The target is an HTH arsR-type domain-containing protein from Thioclava pacifica. Its site is a mostly helical surface, rich in leucine and other nonpolar residues, with charged side chains among them.

Target sequence: MRILEAQEPKWRRMLLSVLSALAEPTRLEAMRLLRDGNEHCVCELMERIGATQSRMSRHMRVLKDAGLVIDRRDRQWVRYRLNPTMPAEIALVLEAIVRVGSANDRSAA

The starting design is a minibinder of 73 residues: MEEKISKEDLEFVAALMKKFGKIIIQLNASVEEVKEIFEELKEVVKAMGFPGSVKVLEKKYKKLLKKYKEENQ

Folding the sequences together gives this model.
């Protein structure tokens, strides 16, 4: 789906919500972990990022509401993945953001 | 090719640049990475926004970039 196909007020809100969702360290790290395109259990995200379940669930809700991830219930767990129907323009913005800070070299970045 | 920009588009561009500023500080992005992210944001605004919105966006970006360079030593 292209963002061009969205109605005018919807695309503004979509872009602003995406940026708001990515402007938080925990959510940014979650998106970096989801870059591999696989499903990840919320428990795995909690462990790798170091957040409590309630805090992680709240963050993942923000990402879902921004259209960046989708969820799936798997028994007692929730699993997350990148939203496969994310508009291509949004995906390019996301990629440009999440690839930053992949190293400890601040002078080269 | 003069274009009018609505109050809503002005408010949108201001909000967009504020969120962009927060993100690049959070990322500790290099100047080159800031430019790369901005170019993707600009392409969205060009595709969807009123042409005058791009002019306002670029003006705010130049001001932001100057300040960012000063603070990013």
């Amino acid at each position: 789906m292209r963002i061009l196909e969205a109605q005018e007020p919807k695309w503004r809100r979509m872009l602003l919500s995406v940026l708001s969702a990515l402007a938080e360290p925990t959510r940014l790290e979650a998106m970096r972990l989801l870059r591999d395109g696989n499903e990840h259990c919320v428990c795995e995200l909690m462990e790798r990022i170091g957040a409590t379940q309630s805090r992680m669930s709240r963050h993942m809700r923000v990402l879902k509401d921004a259209g960046l991830v989708i969820d799936r219930r798997d028994r007692q767990w929730v699993r997350y993945r990148l939203n496969p129907t994310m508009p291509a323009e949004i995906a390019l913005v996301l990629e440009a953001i999440v690839r930053v800070g992949s190293a400890n070299d601040r002078s080269a970045a | 090719m003069e274009e009018k920009i609505s109050k809503e588009d002005l408010e949108f561009v201001a909000a967009l640049m504020k969120k962009f500023g927060k993100i690049i500080i959070q990322l500790n992005a290099s100047v080159e990475e800031v430019k790369e992210i901005f170019e993707e944001l600009k392409e969205v605004v060009k595709a969807m926004g009123f042409p005058g919105s791009v002019k306002v966006l670029e003006k705010k970006y130049k001001k932001l970039l100057k300040k960012y360079k000063e603070e990013n030593q």

All structures and effects on binding described here are computed predictions, and none is a laboratory measurement.

At the start, the binder's first helix lies along the target from Trp11 to Leu28, while its second helix mainly meets the stretch from Leu92 to Val100. Replacements always refer to the binder. Each mutant is made from the running best, initially the starting design, and is compared with it.

The first mutant is p.Glu36Leu + p.Ile37Met, in the second helix, where Glu36 forms a salt bridge with target Arg99 and Ile37 rests against target Ala96 and Ile97. Computed binding goes down sharply. The model finds no reliable placement for the binder, so it cannot show whether the lost charge or the longer, more flexible methionine is responsible.

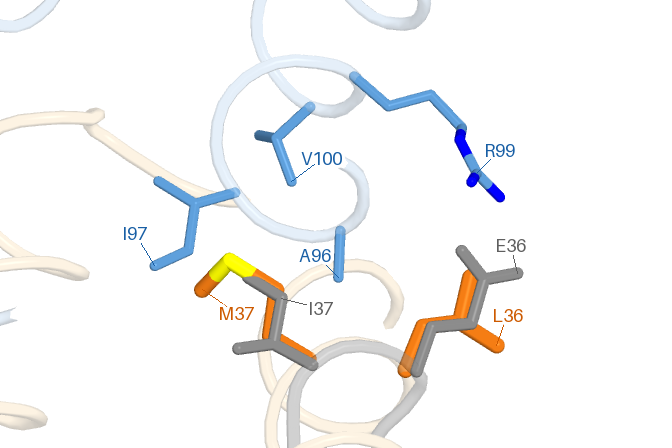
Replacements p.Glu36Leu + p.Ile37Met, with old side chains in gray, new ones in orange, and target Ala96, Ile97, Arg99 and Val100 in blue. In every panel, a dashed line is a polar contact in that particular model; some don't hold up in repeat predictions, and the text doesn't count them.

In the first helix, p.Lys19Leu + p.Gln26Ala changes two polar residues. Lys19 lies across target Leu16 and Leu19 and hydrogen-bonds to Ser20, while Gln26 hydrogen-bonds to the target backbone at Leu22 and Glu24. The result is a large predicted loss. Leucine keeps lysine's neighbours, but alanine only grazes the target, the hydrogen bonds vanish and the binder shifts, shedding second-helix contacts. Either replacement could cause the shift.

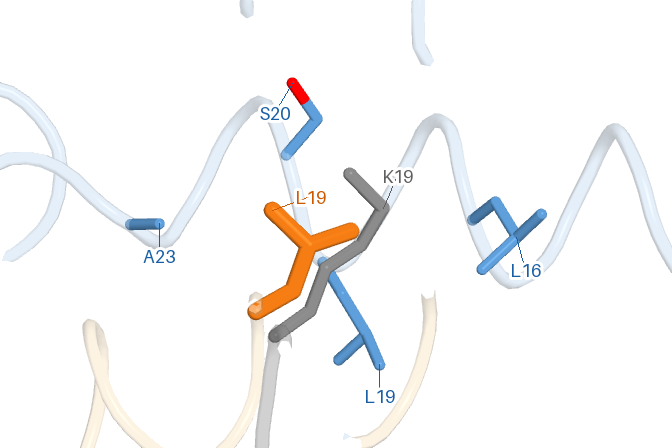
Replacement p.Lys19Leu beside target Leu16, Leu19, Ser20 and Ala23.

Mutant p.Lys19Tyr + p.Gln26His puts rings at the same two hydrogen-bonding positions. It is predicted to bind worse. Tyrosine reaches target Leu19, Ser20 and Ala23, and histidine meets target Ala23 and Pro25, but neither makes the earlier hydrogen bonds. The new packing may not compensate for everything the pair gives up.

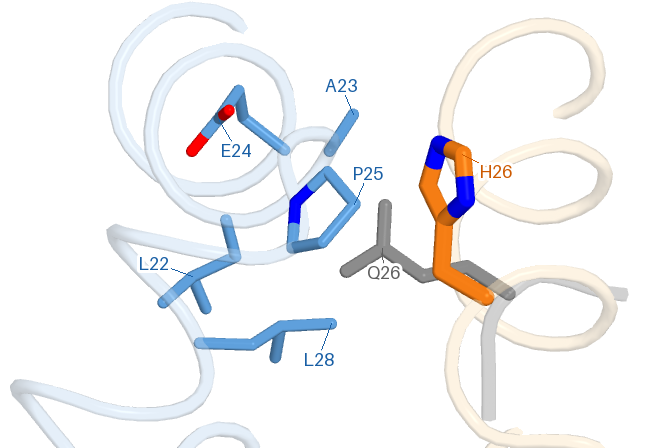
Replacement p.Gln26His near target Leu22, Ala23, Glu24 and Pro25.

Next, p.Glu36Pro + p.Leu41Glu alters the partner of target Arg99 and a leucine that touches target Leu19 and Val93. By the model, this mutant is far less likely to bind. No dependable complex emerges. Proline tends to disrupt a helix, and a carboxylate is costly to bury among nonpolar groups, so both are plausible causes.

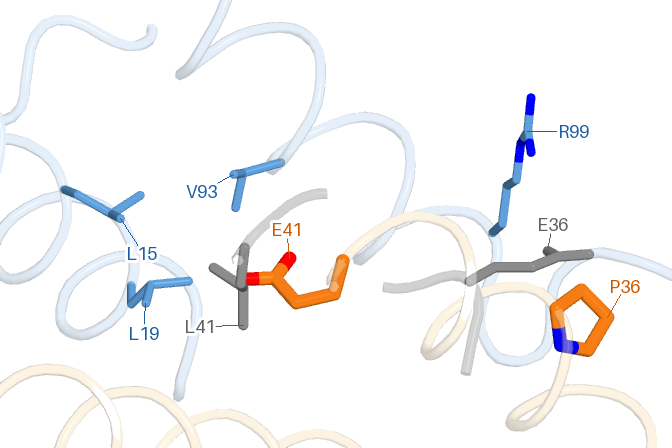
Replacements p.Glu36Pro + p.Leu41Glu with target Leu15, Leu19, Val93 and Arg99.

In p.Met48Lys + p.Val54Ile, the second helix's Met48 starts out touching target Ile3 and Trp11, while Val54, in the third helix, has no lasting target contact. Computed binding goes up, and this mutant becomes the running best. Lysine still lies against target Trp11, and isoleucine stays off the interface. Lysine may suit this spot because it combines a hydrocarbon stem with a water-friendly tip, though isoleucine could instead help the binder's own packing.

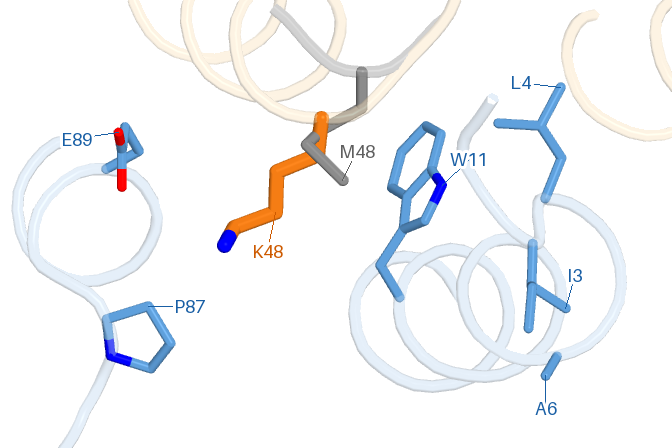
Replacement p.Met48Lys among target Ile3, Trp11, Pro87 and Glu89.

With that pair carried forward, p.Glu40Met + p.Lys48Leu changes a glutamate lying on target Leu92 and Val93 and the new lysine on target Trp11. A large predicted loss follows. Methionine touches target Leu92 and Ala96, and leucine keeps the tryptophan contact. These modest differences do not explain the drop.

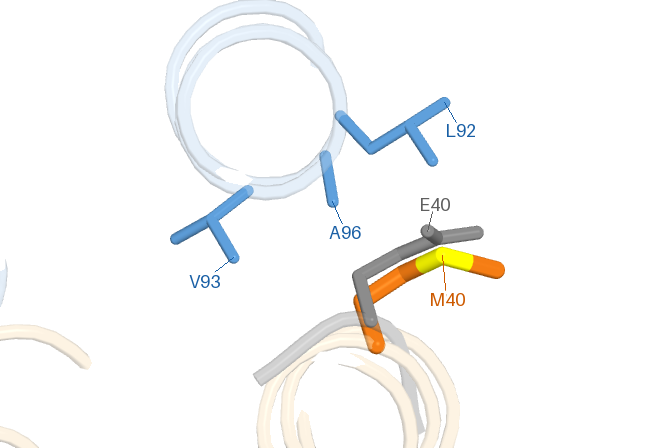
Replacement p.Glu40Met facing target Leu92, Val93 and Ala96.

Mutant p.Ala15Met + p.Glu33Arg involves both interface helices: Ala15 touches target Leu16, and Glu33 touches target Val100. Computed binding is essentially unchanged, so the running best stands. Methionine keeps alanine's contact. Arginine gains hydrogen bonds to the target backbone and a salt bridge with target Asp105, but also approaches target Arg32 and Arg99, where repulsion may cancel the benefit.

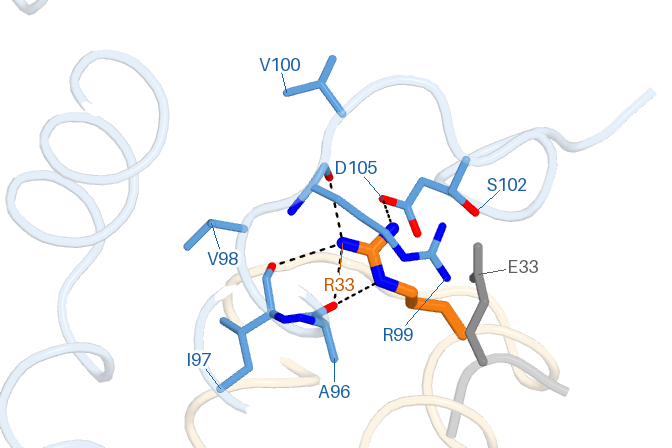
Replacement p.Glu33Arg with target Ala96, Ile97, Arg99 and Asp105.

Early in the first helix, p.Asp9Trp + p.Phe12Gln replaces an aspartate paired with target Arg12 and a ring set against target Trp11, Arg12 and Leu16. The mutant is predicted to bind much worse. The binder sits differently, with its tryptophan on target Trp11 and its glutamine lacking a stable partner. The original pair probably helps to locate this end of the helix.

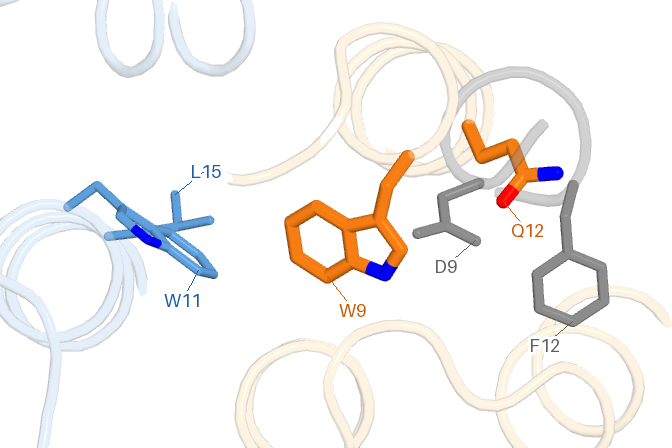
Replacements p.Asp9Trp + p.Phe12Gln near target Trp11 and Leu15, with the old binder laid onto the new pose.

The same phenylalanine changes in p.Phe12Ile + p.Glu40Gly, along with the glutamate on target Leu92 and Val93. Computed binding goes down. Again the binder adopts another orientation, and neither new residue holds a target contact. Isoleucine lacks the ring's broad face, while glycine offers no side chain and weakens helices, so either may contribute.

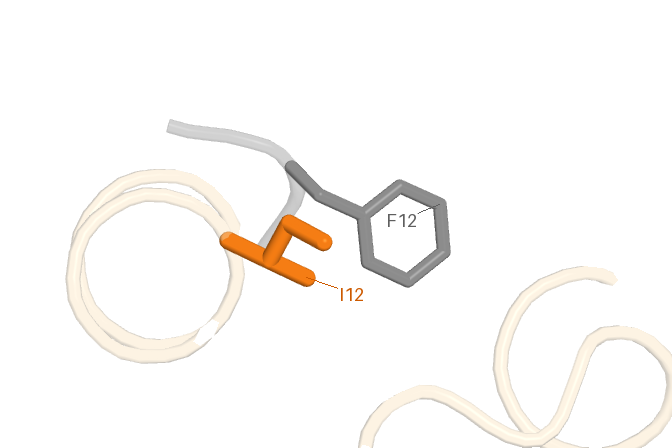
Replacement p.Phe12Ile, with the old binder laid onto the new pose and no target residue close enough to draw.

Mutant p.Phe12Leu + p.Ile23Glu pairs another change to that ring with one at Ile23, which nestles among target Leu19, Leu22, Ala23 and Ile97. The predicted loss is large. The model cannot settle on a bound arrangement. A charge in such a nonpolar pocket is a likely problem, although its effect is not separated from the leucine's.

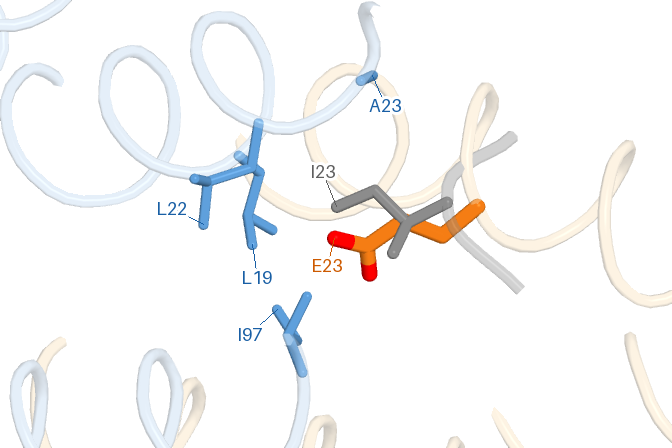
Replacement p.Ile23Glu, laid onto the earlier pose, among target Leu19, Leu22, Ala23 and Ile97.

In p.Gln26Ala + p.Glu40Val, the residues changed are the glutamine bonded to the target backbone at Leu22 and Glu24 and the glutamate over target Leu92 and Val93. This mutant is more likely to bind, by the model, and becomes the running best. Alanine touches target Pro25, and valine covers target Leu92, Val93 and Ala96. Nearby, binder Ile37 trades target Ala96 for Val100 and binder Val44 gains target Val93, while the salt bridge to target Arg99 disappears.

Valine plausibly matches this nonpolar patch better than glutamate, though neither replacement is tested alone. The same alanine earlier accompanied a large predicted loss, which shows why the verdict on a pair cannot be applied to each member.

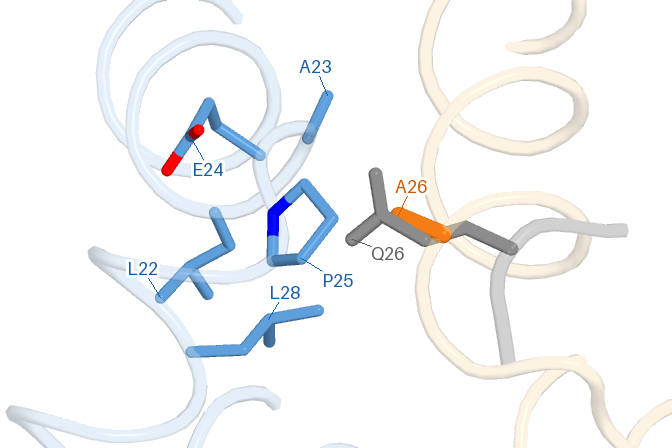
Replacement p.Gln26Ala beside target Leu22, Ala23, Glu24 and Pro25.

From this new running best, p.Leu27Ala + p.Glu33Ala shortens a leucine touching target Leu28 and Ile97 and the glutamate on target Val100. Predicted binding holds about level, and the pair is not kept. Binder Ala27 only brushes the target, but binder Ala33 retains target Val100 and binder Glu36 joins it there. Neither long side chain appears essential.

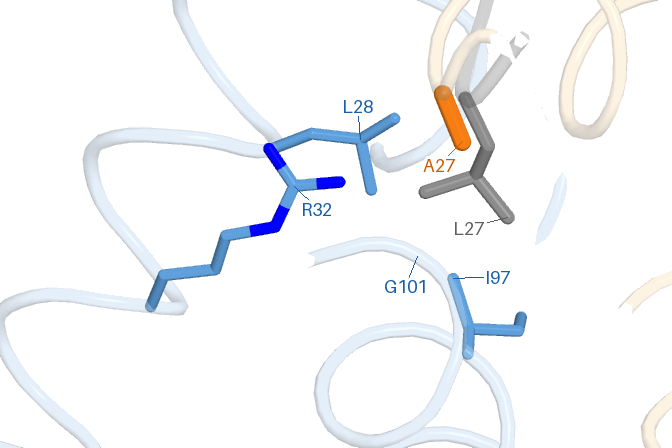
Replacement p.Leu27Ala near target Leu28, Arg32, Ile97 and Gly101.

Mutant p.Ala26Glu + p.Glu33Thr changes the residues resting on target Pro25 and Val100, respectively. Computed binding falls steeply. Both contacts lapse as the binder shifts, and its first helix also loses contacts with target Leu16, Leu22 and Ile97. A charge beside the target's loop may be unwelcome, or the branched threonine may disturb the second helix.

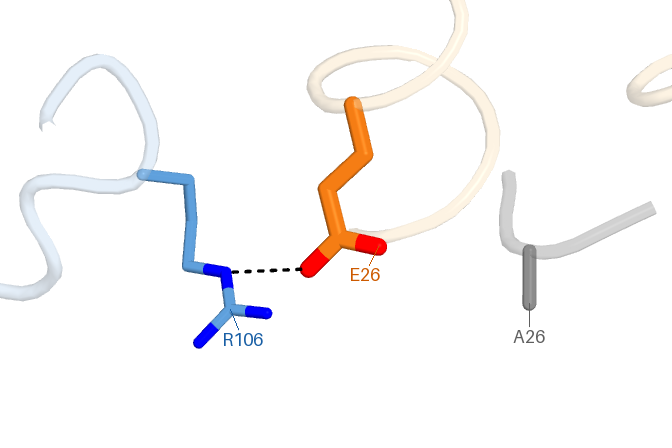
Replacement p.Ala26Glu with target Arg106, the old binder laid onto the new pose.

In the second helix, p.Glu33Gln + p.Ile37Phe alters two neighbours of target Val100, with Ile37 also touching target Ile97. The model rates this mutant far less likely to bind. It yields no trustworthy pose. Glutamine is close to glutamate in size, so crowding by the phenyl ring is the more natural, though unproven, explanation.

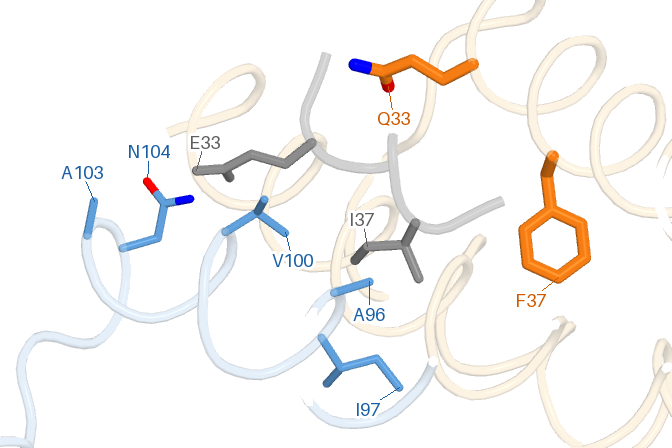
Replacements p.Glu33Gln + p.Ile37Phe, laid onto the earlier pose, with target Ala96, Ile97 and Val100.

For p.Phe12Leu + p.Val44His, the starting contacts are Phe12 on target Arg12 and Leu16, and Val44 on target Trp11, Glu89 and Val93. The outcome is a large predicted loss. Leucine keeps the ring's partners, whereas histidine exchanges target Val93 for Leu15, and binder Lys19 leaves target Leu16. A bigger, more polar residue may fit poorly at position 44, but leucine could also pack less fully than phenylalanine.

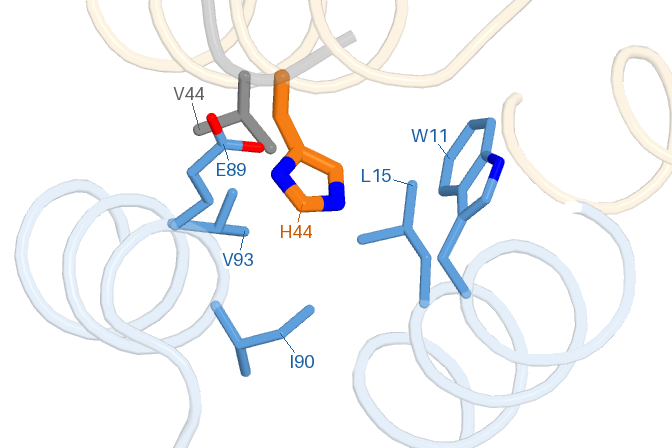
Replacement p.Val44His among target Trp11, Leu15, Glu89 and Val93.

Mutant p.Ala15Pro + p.Lys19Tyr changes two first-helix residues on target Leu16, including the lysine that hydrogen-bonds to target Ser20. It is predicted to bind about as well, and the running best stays. Proline keeps alanine's contact, while tyrosine lies on target Leu19 and Ser20 without the hydrogen bond, which thus seems dispensable here. The contacts do not explain why a helical proline is tolerated.

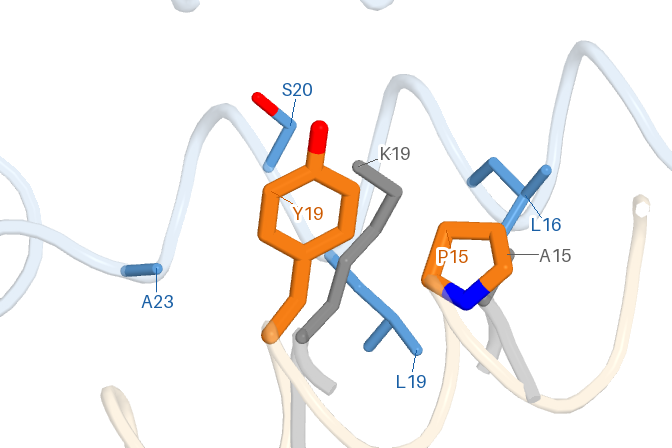
Replacements p.Ala15Pro + p.Lys19Tyr beside target Leu16, Leu19, Ser20 and Ala23.

In p.Glu8Asp + p.Leu41Arg, both original residues make only glancing contact: Glu8 with target Arg12, and Leu41 now with target Leu15, Leu19 and Val93. Computed binding drops a long way. The binder can no longer be placed with confidence. Since aspartate preserves the charge, suspicion falls on arginine, whose nonpolar surroundings could penalize it even where leucine touched little.

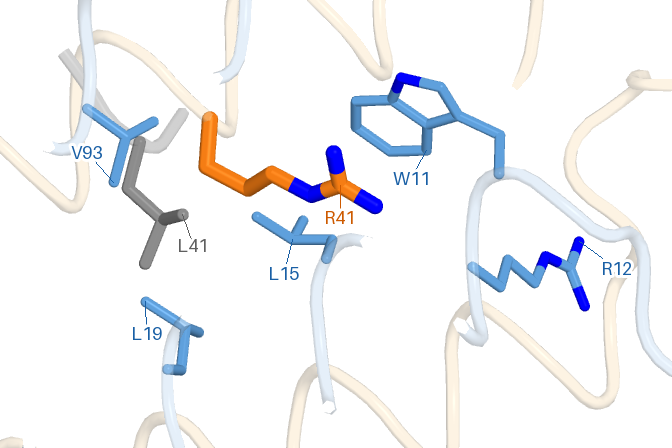
Replacement p.Leu41Arg, laid onto the earlier pose, near target Trp11, Leu15, Leu19 and Val93.

Mutant p.Glu36Lys + p.Val40Ile reverses a charge that now has no lasting target partner and enlarges the valine on target Leu92, Val93 and Ala96. There is no clear predicted gain or loss, and neither replacement is kept. Lysine remains unengaged, and isoleucine touches target Leu92 and Ala96, suggesting that this patch accepts either branched residue.

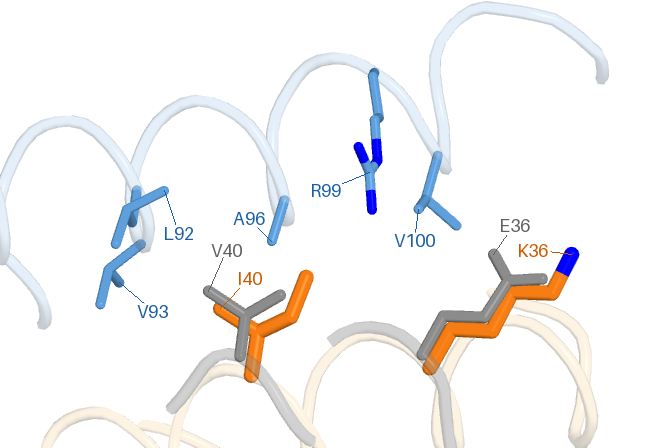
Replacements p.Glu36Lys + p.Val40Ile with target Leu92, Val93, Ala96 and Arg99.

The best design overall carries p.Gln26Ala + p.Glu40Val + p.Met48Lys + p.Val54Ile and is predicted to bind far better than the start. In its confidently modelled interface, binder Lys48 both touches target Trp11 and forms a salt bridge with target Glu89.

Final sequence: MEEKISKEDLEFVAALMKKFGKIIIALNASVEEVKEIFEVLKEVVKAKGFPGSIKVLEKKYKKLLKKYKEENQ

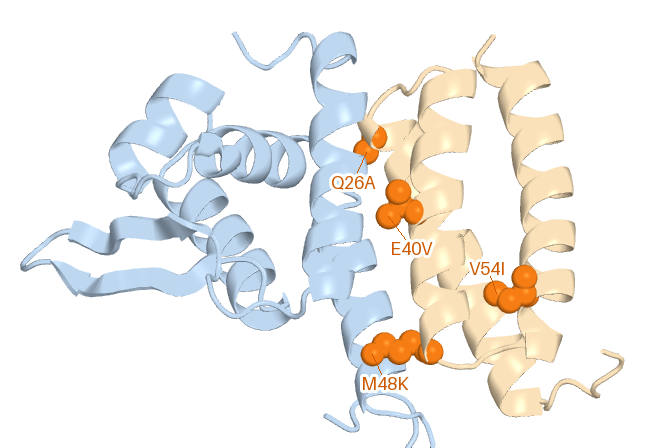
The final complex, with the target pale blue, the binder pale orange and side chains that differ from the start as orange spheres.

For this target, the predictions favor a nonpolar face spread over two helices. On the first, binder Phe12, Leu16 and Ile23 cover target Arg12, Leu15, Leu16, Leu19 and Leu22. An aromatic ring is the safest choice at position 12, since every mutant lacking it shows a predicted loss, although each has a second replacement. On the second helix, compact branched residues at binder positions 37, 40 and 44 suit target Leu92, Val93, Ala96, Ile97 and Val100. Complementary charges fit at the rim, where binder Asp9 meets target Arg12 and binder Lys48 meets target Glu89. Alanine suffices at binder position 26 alongside Val40, and positions 15, 19, 27, 33 and 36 accept some changes, depending on what accompanies them.

The predictions argue against charge at binder positions 23 and 41, larger side chains at 37, histidine at 44 and glutamate at 26, with the caution that all these lessons come from paired replacements. They favor a well-fitted nonpolar centre over preserving or adding every possible hydrogen bond.